Engineer: The target is a bacterial helix-turn-helix domain-containing protein: MRPKKKSLGLVIVSLREHAKLSQELLAERAGVHRTYISQLERNLKSPTVETLTKIAFALGHKASRLLQLMEGDFDEL

The starting nanobody, numbered sequentially, is: QVQLVESGGGLVQAGGSLRLSCAASGSIFRNNNMGWYRQAPGKQRELVAAINTDGDTVYADSVKGRFTLSRDNAKNTVYLQMNSLKPEDTAVYYCNVLSVNDYWGQGTQVTVSS

Structure prediction before any mutation:
């Protein structure tokens, strides 16, 4: 069995780097400060659902996709 | 390259309404999240509203309850309905295709007089 749960920070880094966005550009598109993006990526802050949704939209996704990636899959129980 | 055309700006009295349109000329409109941003003189560009491909929306706190964003995928167009306008809403408004490109057009001027 492989644990598949991921932190929000890891999910954001992964999706942002896949989209080739800087932290600063992501912050602008999500309507948050760049420092906040950095803090989220380091798992130092927990966003509101509304803020998570803004970040997800800026990444080209829905909030539900980010949550799905965080929850992962358990193939063998 | 996605080509974006903003329209619908103008001069309006406080308390009035405007409807902005953003038409895309590219083939990727339907599959991408779209957003409206605004920039007042001397300020940084800020998010106003965004909409995903399913029609779910998010809004900046300053516009919640007053602005409504919708999309018409058949026309490759998003609409920003702006009600109860305030002088603080005065800005150039831009639309953008999120996460696909870094293109910012000329925008459309909205001026709200007191």
């Amino acid at each position: 069995m492989r644990p598949k749960k991921k932190s929000l920070g890891l999910v954001i880094v992964s999706l942002r780097e896949h989209a080739k966005l800087s932290q600063e550009l992501l912050a602008e598109r999500a309507g948050v400060h760049r420092t906040y993006i950095s803090q989220l990526e380091r798992n130092l802050k927990s966003p509101t659902v509304e803020t998570l949704t803004k970040i997800a939209f800026a990444l080209g996704h829905k909030a539900s996709r980010l949550l799905q990636l965080m929850e992962g899959d358990f193939d063998e129980l | 390259q996605v080509q974006l055309v903003e329209s619908g700006g103008g001069l309006v009295q406080a308390g009035g309404s405007l409807r902005l349109s953003c038409a895309a000329s590219g083939s990727i409109f339907r599959n991408n999240n779209m957003g409206w941003y605004r920039q007042a003189p001397g300020k940084q560009r800020e998010l106003v509203a965004a909409i995903n491909t399913d029609g779910d929306t998010v809004y900046a706190d300053s516009v919640k309850g007053r602005f409504t964003l919708s999309r018409d995928n058949a026309k490759n167009t998003v609409y920003l309905q702006m009600n109860s306008l305030k002088p603080e809403d005065t800005a150039v408004y831009y639309c953008n295709v999120l996460s696909v490109n870094d293109y910012w057009g000329q925008g459309t001027q909205v001026t709200v007089s007191s």

Analyst: Every structure and outcome here reflects a computed view of the interface rather than a laboratory measurement.

Engineer: The first step mutates the binder: N to V at position 52, D to G at 54 and Y to G at 59. N52 rests on target F57, D54 salt-bridges target K62, and Y59 grazes target E50 and K54. Does the hold change?

Analyst: Yes, it is predicted to weaken sharply, with no reliable pose. Losing the salt bridge may contribute.

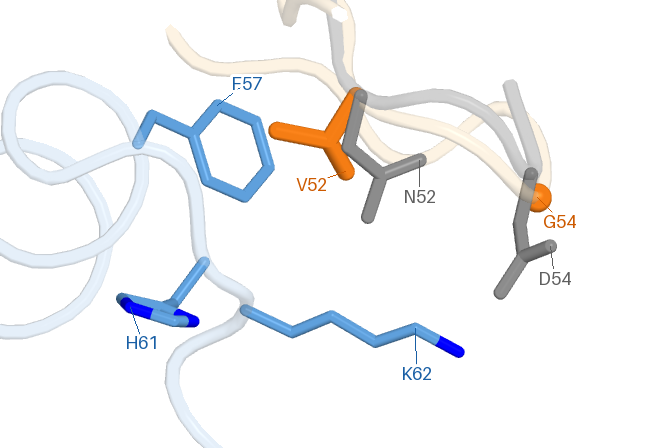
N to V at 52 and D to G at 54 on the earlier pose, with old side chains gray, new ones orange, and target F57, H61 and K62 blue. Dashes in these pictures mark polar contacts in a single prediction; some don't hold up in repeat predictions, and the text doesn't count them.

Engineer: Does N to D at 33, A to E at 50, Y to R at 59 and S to D at 99 damage the interface? N33 hydrogen-bonds to the target's F57 and H61 backbone, A50 meets F57, and the others make glancing contact.

Analyst: Yes, predicted binding suffers greatly, leaving the placement uncertain. Unlike asparagine, aspartate cannot donate side-chain hydrogen bonds, which may matter.

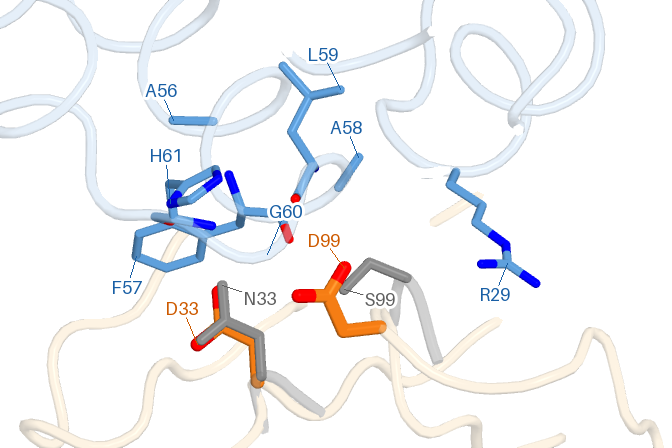
N to D at 33 and S to D at 99 on the earlier pose, near target F57 and H61.

Engineer: Is binding gained or reduced with A to I at 50, L to Y at 98 and S to T at 99? A50 and L98 both contact target F57, L98 also meets target A58, and S99 is peripheral.

Analyst: Reduced, in the prediction, without a dependable pose. Branched isoleucine or bulky tyrosine may fit this patch poorly.

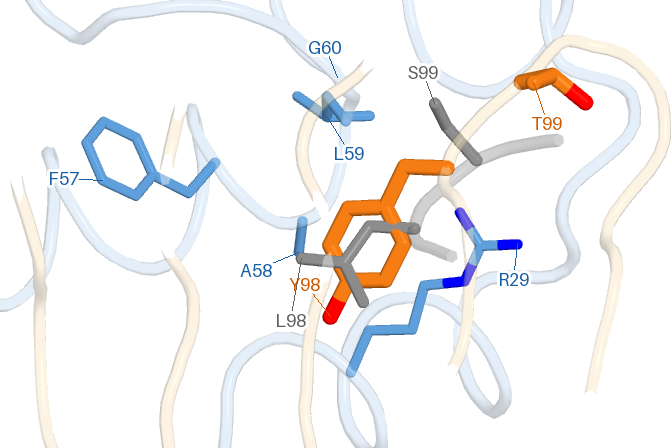
L to Y at 98 and S to T at 99, near target F57 and A58.

Engineer: Take A to Y at 50, D to L at 54 and Y to H at 59, altering the F57 contact, K62 bridge and slight K54 contact on the target. Is the grip different?

Analyst: Yes, it is modelled as far weaker, with no settled arrangement. The new ring might crowd target F57, and leucine cannot pair with a charge.

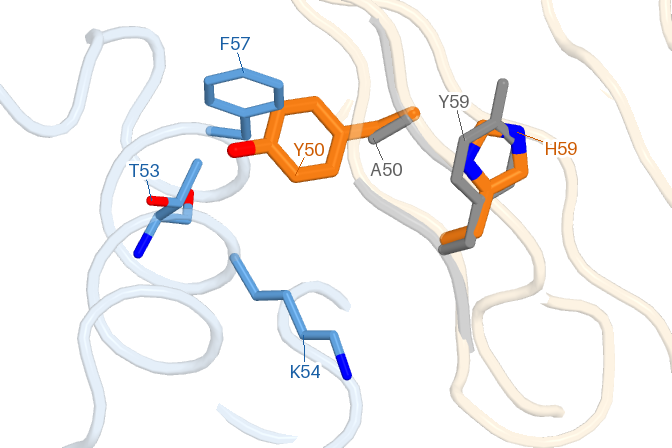
A to Y at 50 and Y to H at 59 on the earlier pose, near target K54 and F57.

Engineer: Is there harm in N to D at 52, D to S at 56 and L to M at 98? All three old residues touch target F57, D56 only faintly.

Analyst: Yes, binding is expected to suffer. The pose is uncertain, and the contacts don't explain why.

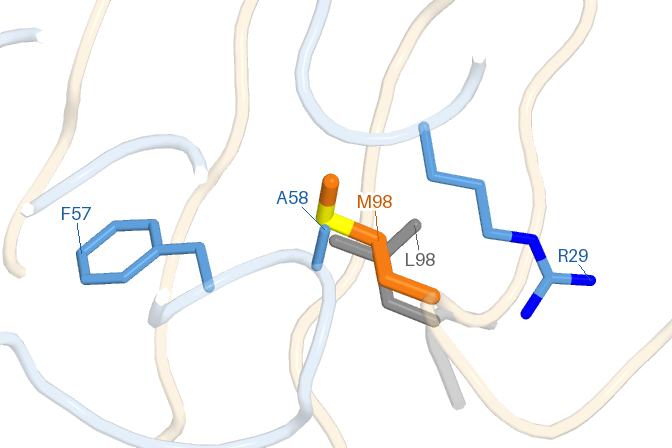
L to M at 98 on the earlier pose, near target R29, F57 and A58.

Engineer: Do we gain or lose with I to P at 51, V to I at 100 and N to I at 101? I51 brushes target F57, and the others brush target R29.

Analyst: We lose heavily in the prediction, with no trustworthy pose. Proline may distort the strand leading into CDR2.

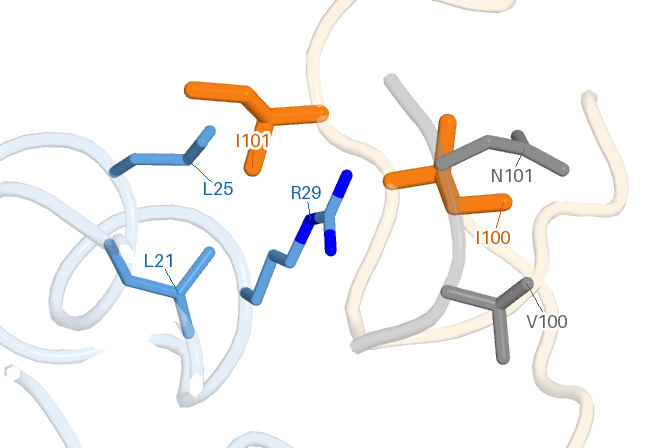
V to I at 100 and N to I at 101 on the earlier pose, near target L25 and R29.

Engineer: Next come I to K at 51, D to N at 54, Y to R at 59 and D to A at 102. The aspartates pair with target K62 and R29, while the others hardly touch. Does the hold shift?

Analyst: Yes, the computed hold drops steeply, and the docking is unresolved. Removing two salt bridges while adding positive charge could be responsible.

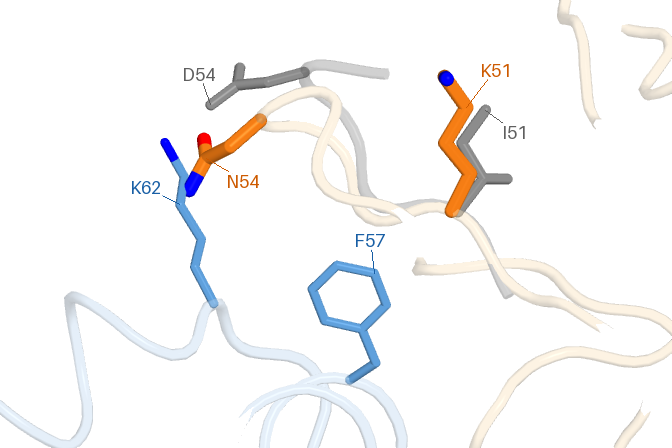
I to K at 51 and D to N at 54 on the earlier pose, near target F57 and K62.

Engineer: Does N to D at 33, I to N at 51, Y to L at 59 and S to T at 99 hurt? Only N33 has firm contacts, along the target's F57 to H61 backbone.

Analyst: Yes, severely, the prediction suggests, and no clear pose emerges. Losing N33's hydrogen bonds is again a suspect.

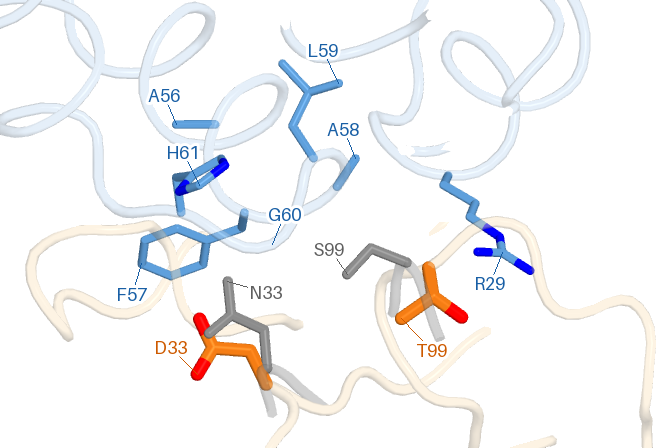
N to D at 33 and S to T at 99 on the earlier pose, near target F57 and H61.

Engineer: Which way does binding go with N to V at 52, D to S at 54 and L to D at 98? The originals meet target F57, K62 and A58.

Analyst: Far down, as modelled, with no firm placement. This plausibly costs a salt bridge and puts charge against a nonpolar surface.

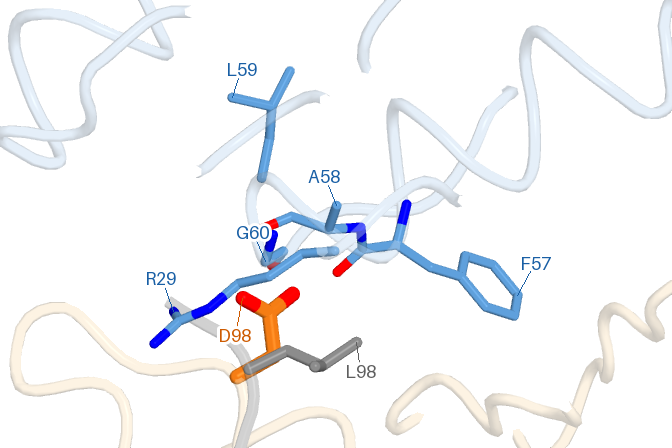
L to D at 98 on the earlier pose, near target F57 and A58.

Engineer: Does the grip change with V to E at 58, V to F at 100 and N to I at 101? V58 lies against target T53, K54 and F57, and the others skim target R29.

Analyst: Yes, it is predicted to be much poorer, with the pose in doubt. Glutamate may be costly to bury where valine sat.

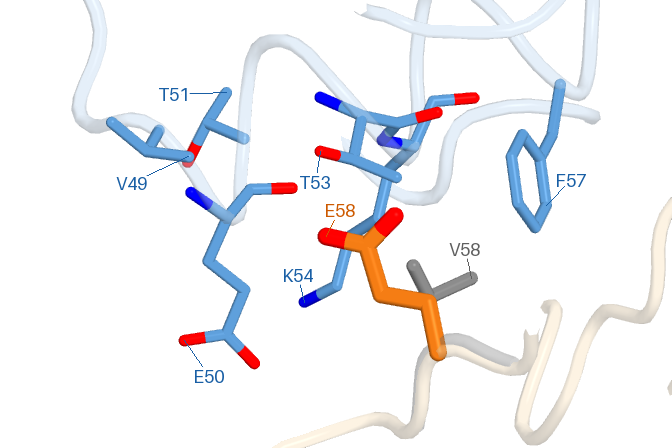
V to E at 58 on the earlier pose, near target T53, K54 and F57.

Engineer: Is the interface damaged by N to D at 52, T to S at 53 and D to E at 56? N52 leans on target F57, D56 grazes it, and T53 has no lasting contact.

Analyst: No, predicted binding benefits, and this becomes the working design. The contacts stay much the same and don't explain it. Extra negative charge near target K62 might help, though D52 also appeared in a losing combination.

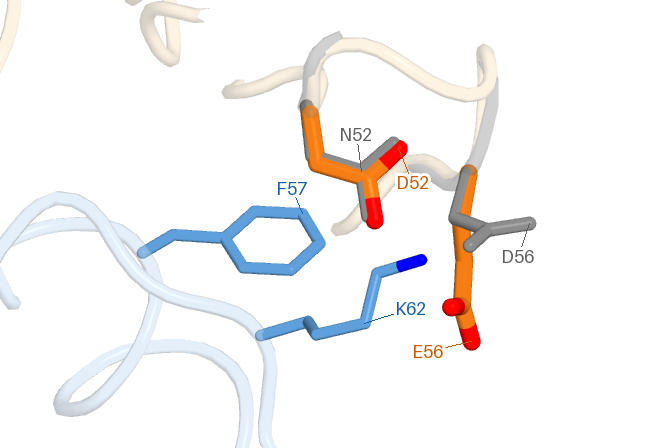
N to D at 52 and D to E at 56, near target F57 and K62.

Engineer: From there, is binding gained or reduced with D to E at 52, N to S at 96, L to A at 98 and S to D at 99? The old residues touch target F57, R29 (barely), A58 and L59.

Analyst: Greatly reduced, by prediction, without a convincing pose. Alanine may leave a gap, and aspartate may not suit target L59.

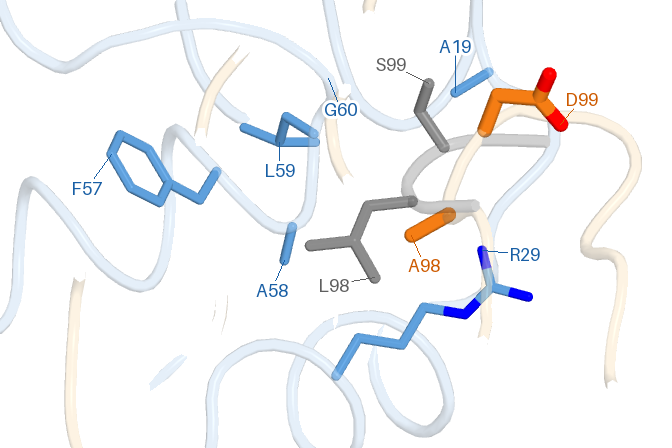
L to A at 98 and S to D at 99 on the earlier pose, near target A58 and L59.

Engineer: Does it hold differently with A to L at 50, L to M at 98 and S to T at 99? A50 now only grazes target F57, L98 covers target F57 and A58, and S99 meets target L59.

Analyst: Yes, it is expected to hold better, and all three mutations enter the working design. L50 nestles against target K54 and F57, M98 meets target R29 and A58, and T99 has no stable contact. Leucine may fill space in a shape that isoleucine and tyrosine cannot, though no mutation is isolated.

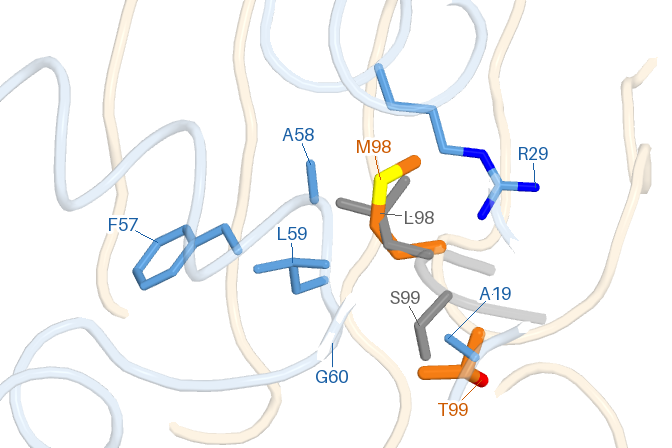
L to M at 98 and S to T at 99, near target R29 and A58.

Engineer: Does D to R at 52, Y to M at 59 and T to V at 99 do damage? D52 now salt-bridges target K62 besides touching F57, while the others contribute little contact.

Analyst: Yes, modelled binding falls a long way, and the pose is unreliable. Arginine probably turns attraction to target K62 into repulsion.

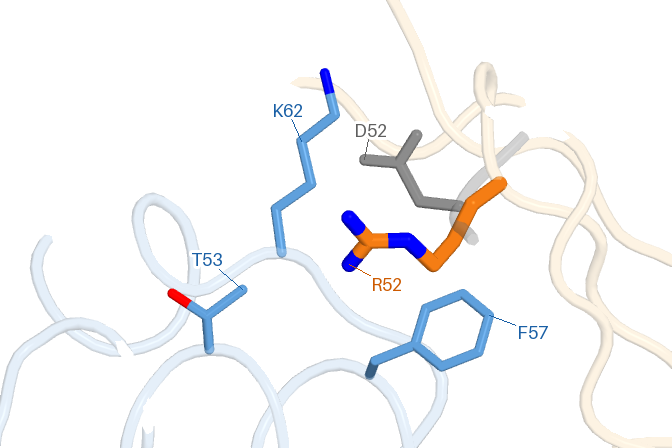
D to R at 52, near target T53, F57 and K62.

Engineer: Is it a gain or loss with E to K at 56, V to R at 58, M to W at 98 and T to H at 99? V58 covers target E50, T53, K54 and F57, M98 meets target R29 and A58, and the others are marginal.

Analyst: A large predicted loss, with no secure pose. Added bulk and positive charge near the target's lysines are plausible causes.

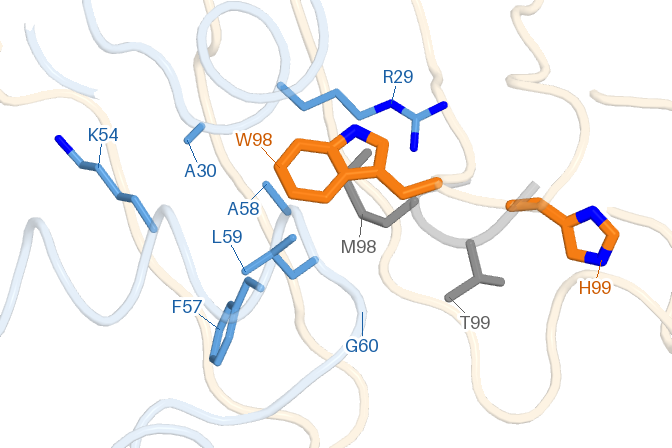
M to W at 98 and T to H at 99 on the earlier pose, near target R29 and A58.

Engineer: Does the hold change with N to G at 31, V to I at 100, N to G at 101 and D to N at 102? The first two lack steady contacts, and the others now just brush target R29.

Analyst: Yes, the computed hold improves, making this the working design. On the target, I100 reaches A19 and K20, G101's backbone hydrogen-bonds to R29, and N102 rests on L25. G31 stays clear, and binder L47 loses target K54. Glycine's flexibility may let CDR3 settle closer, but the credit is shared.

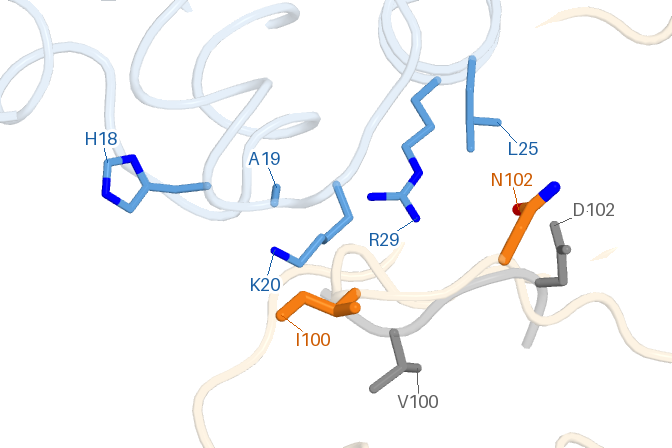
V to I at 100 and D to N at 102, near target A19, K20 and L25.

Engineer: Which design is best overall, and what does this target want?

Analyst: This last one, with a confidently modelled interface and far better predicted binding than the start: QVQLVESGGGLVQAGGSLRLSCAASGSIFRGNNMGWYRQAPGKQRELVALIDSDGETVYADSVKGRFTLSRDNAKNTVYLQMNSLKPEDTAVYYCNVMTIGNYWGQGTQVTVSS

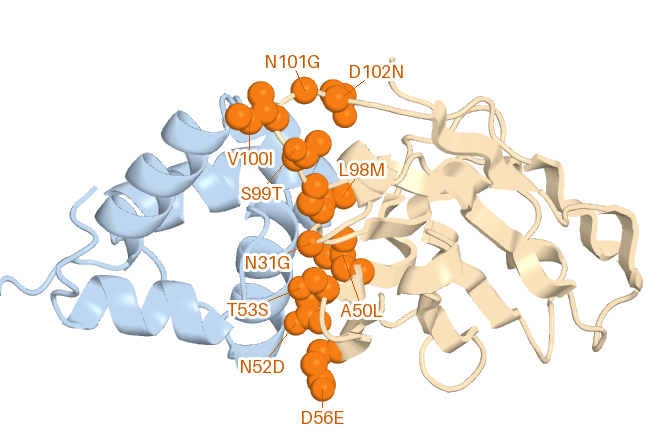
The final complex, target pale blue and binder pale orange, with changed side chains as orange spheres.

The predictions favor medium-sized nonpolar binder residues, L50 and V58, against target K54 and F57, with M98 against target R29 and A58. They favor N33 bonding to the target backbone and acidic D52 and D54 beside target K62. Binder CDR3 does best with I100, G101 and N102, reaching target A19, K20, R29 and L25. The unmutated framework supplies Y37 against target R29, and salt bridges from R45 and K64 to target E28 and E50.

They disfavor aromatic bulk at binder positions 50 and 98, charge at 33, 50, 58 or 98, and losing aspartate at 52 or 54. Because mutations always came in groups, each preference remains an inference.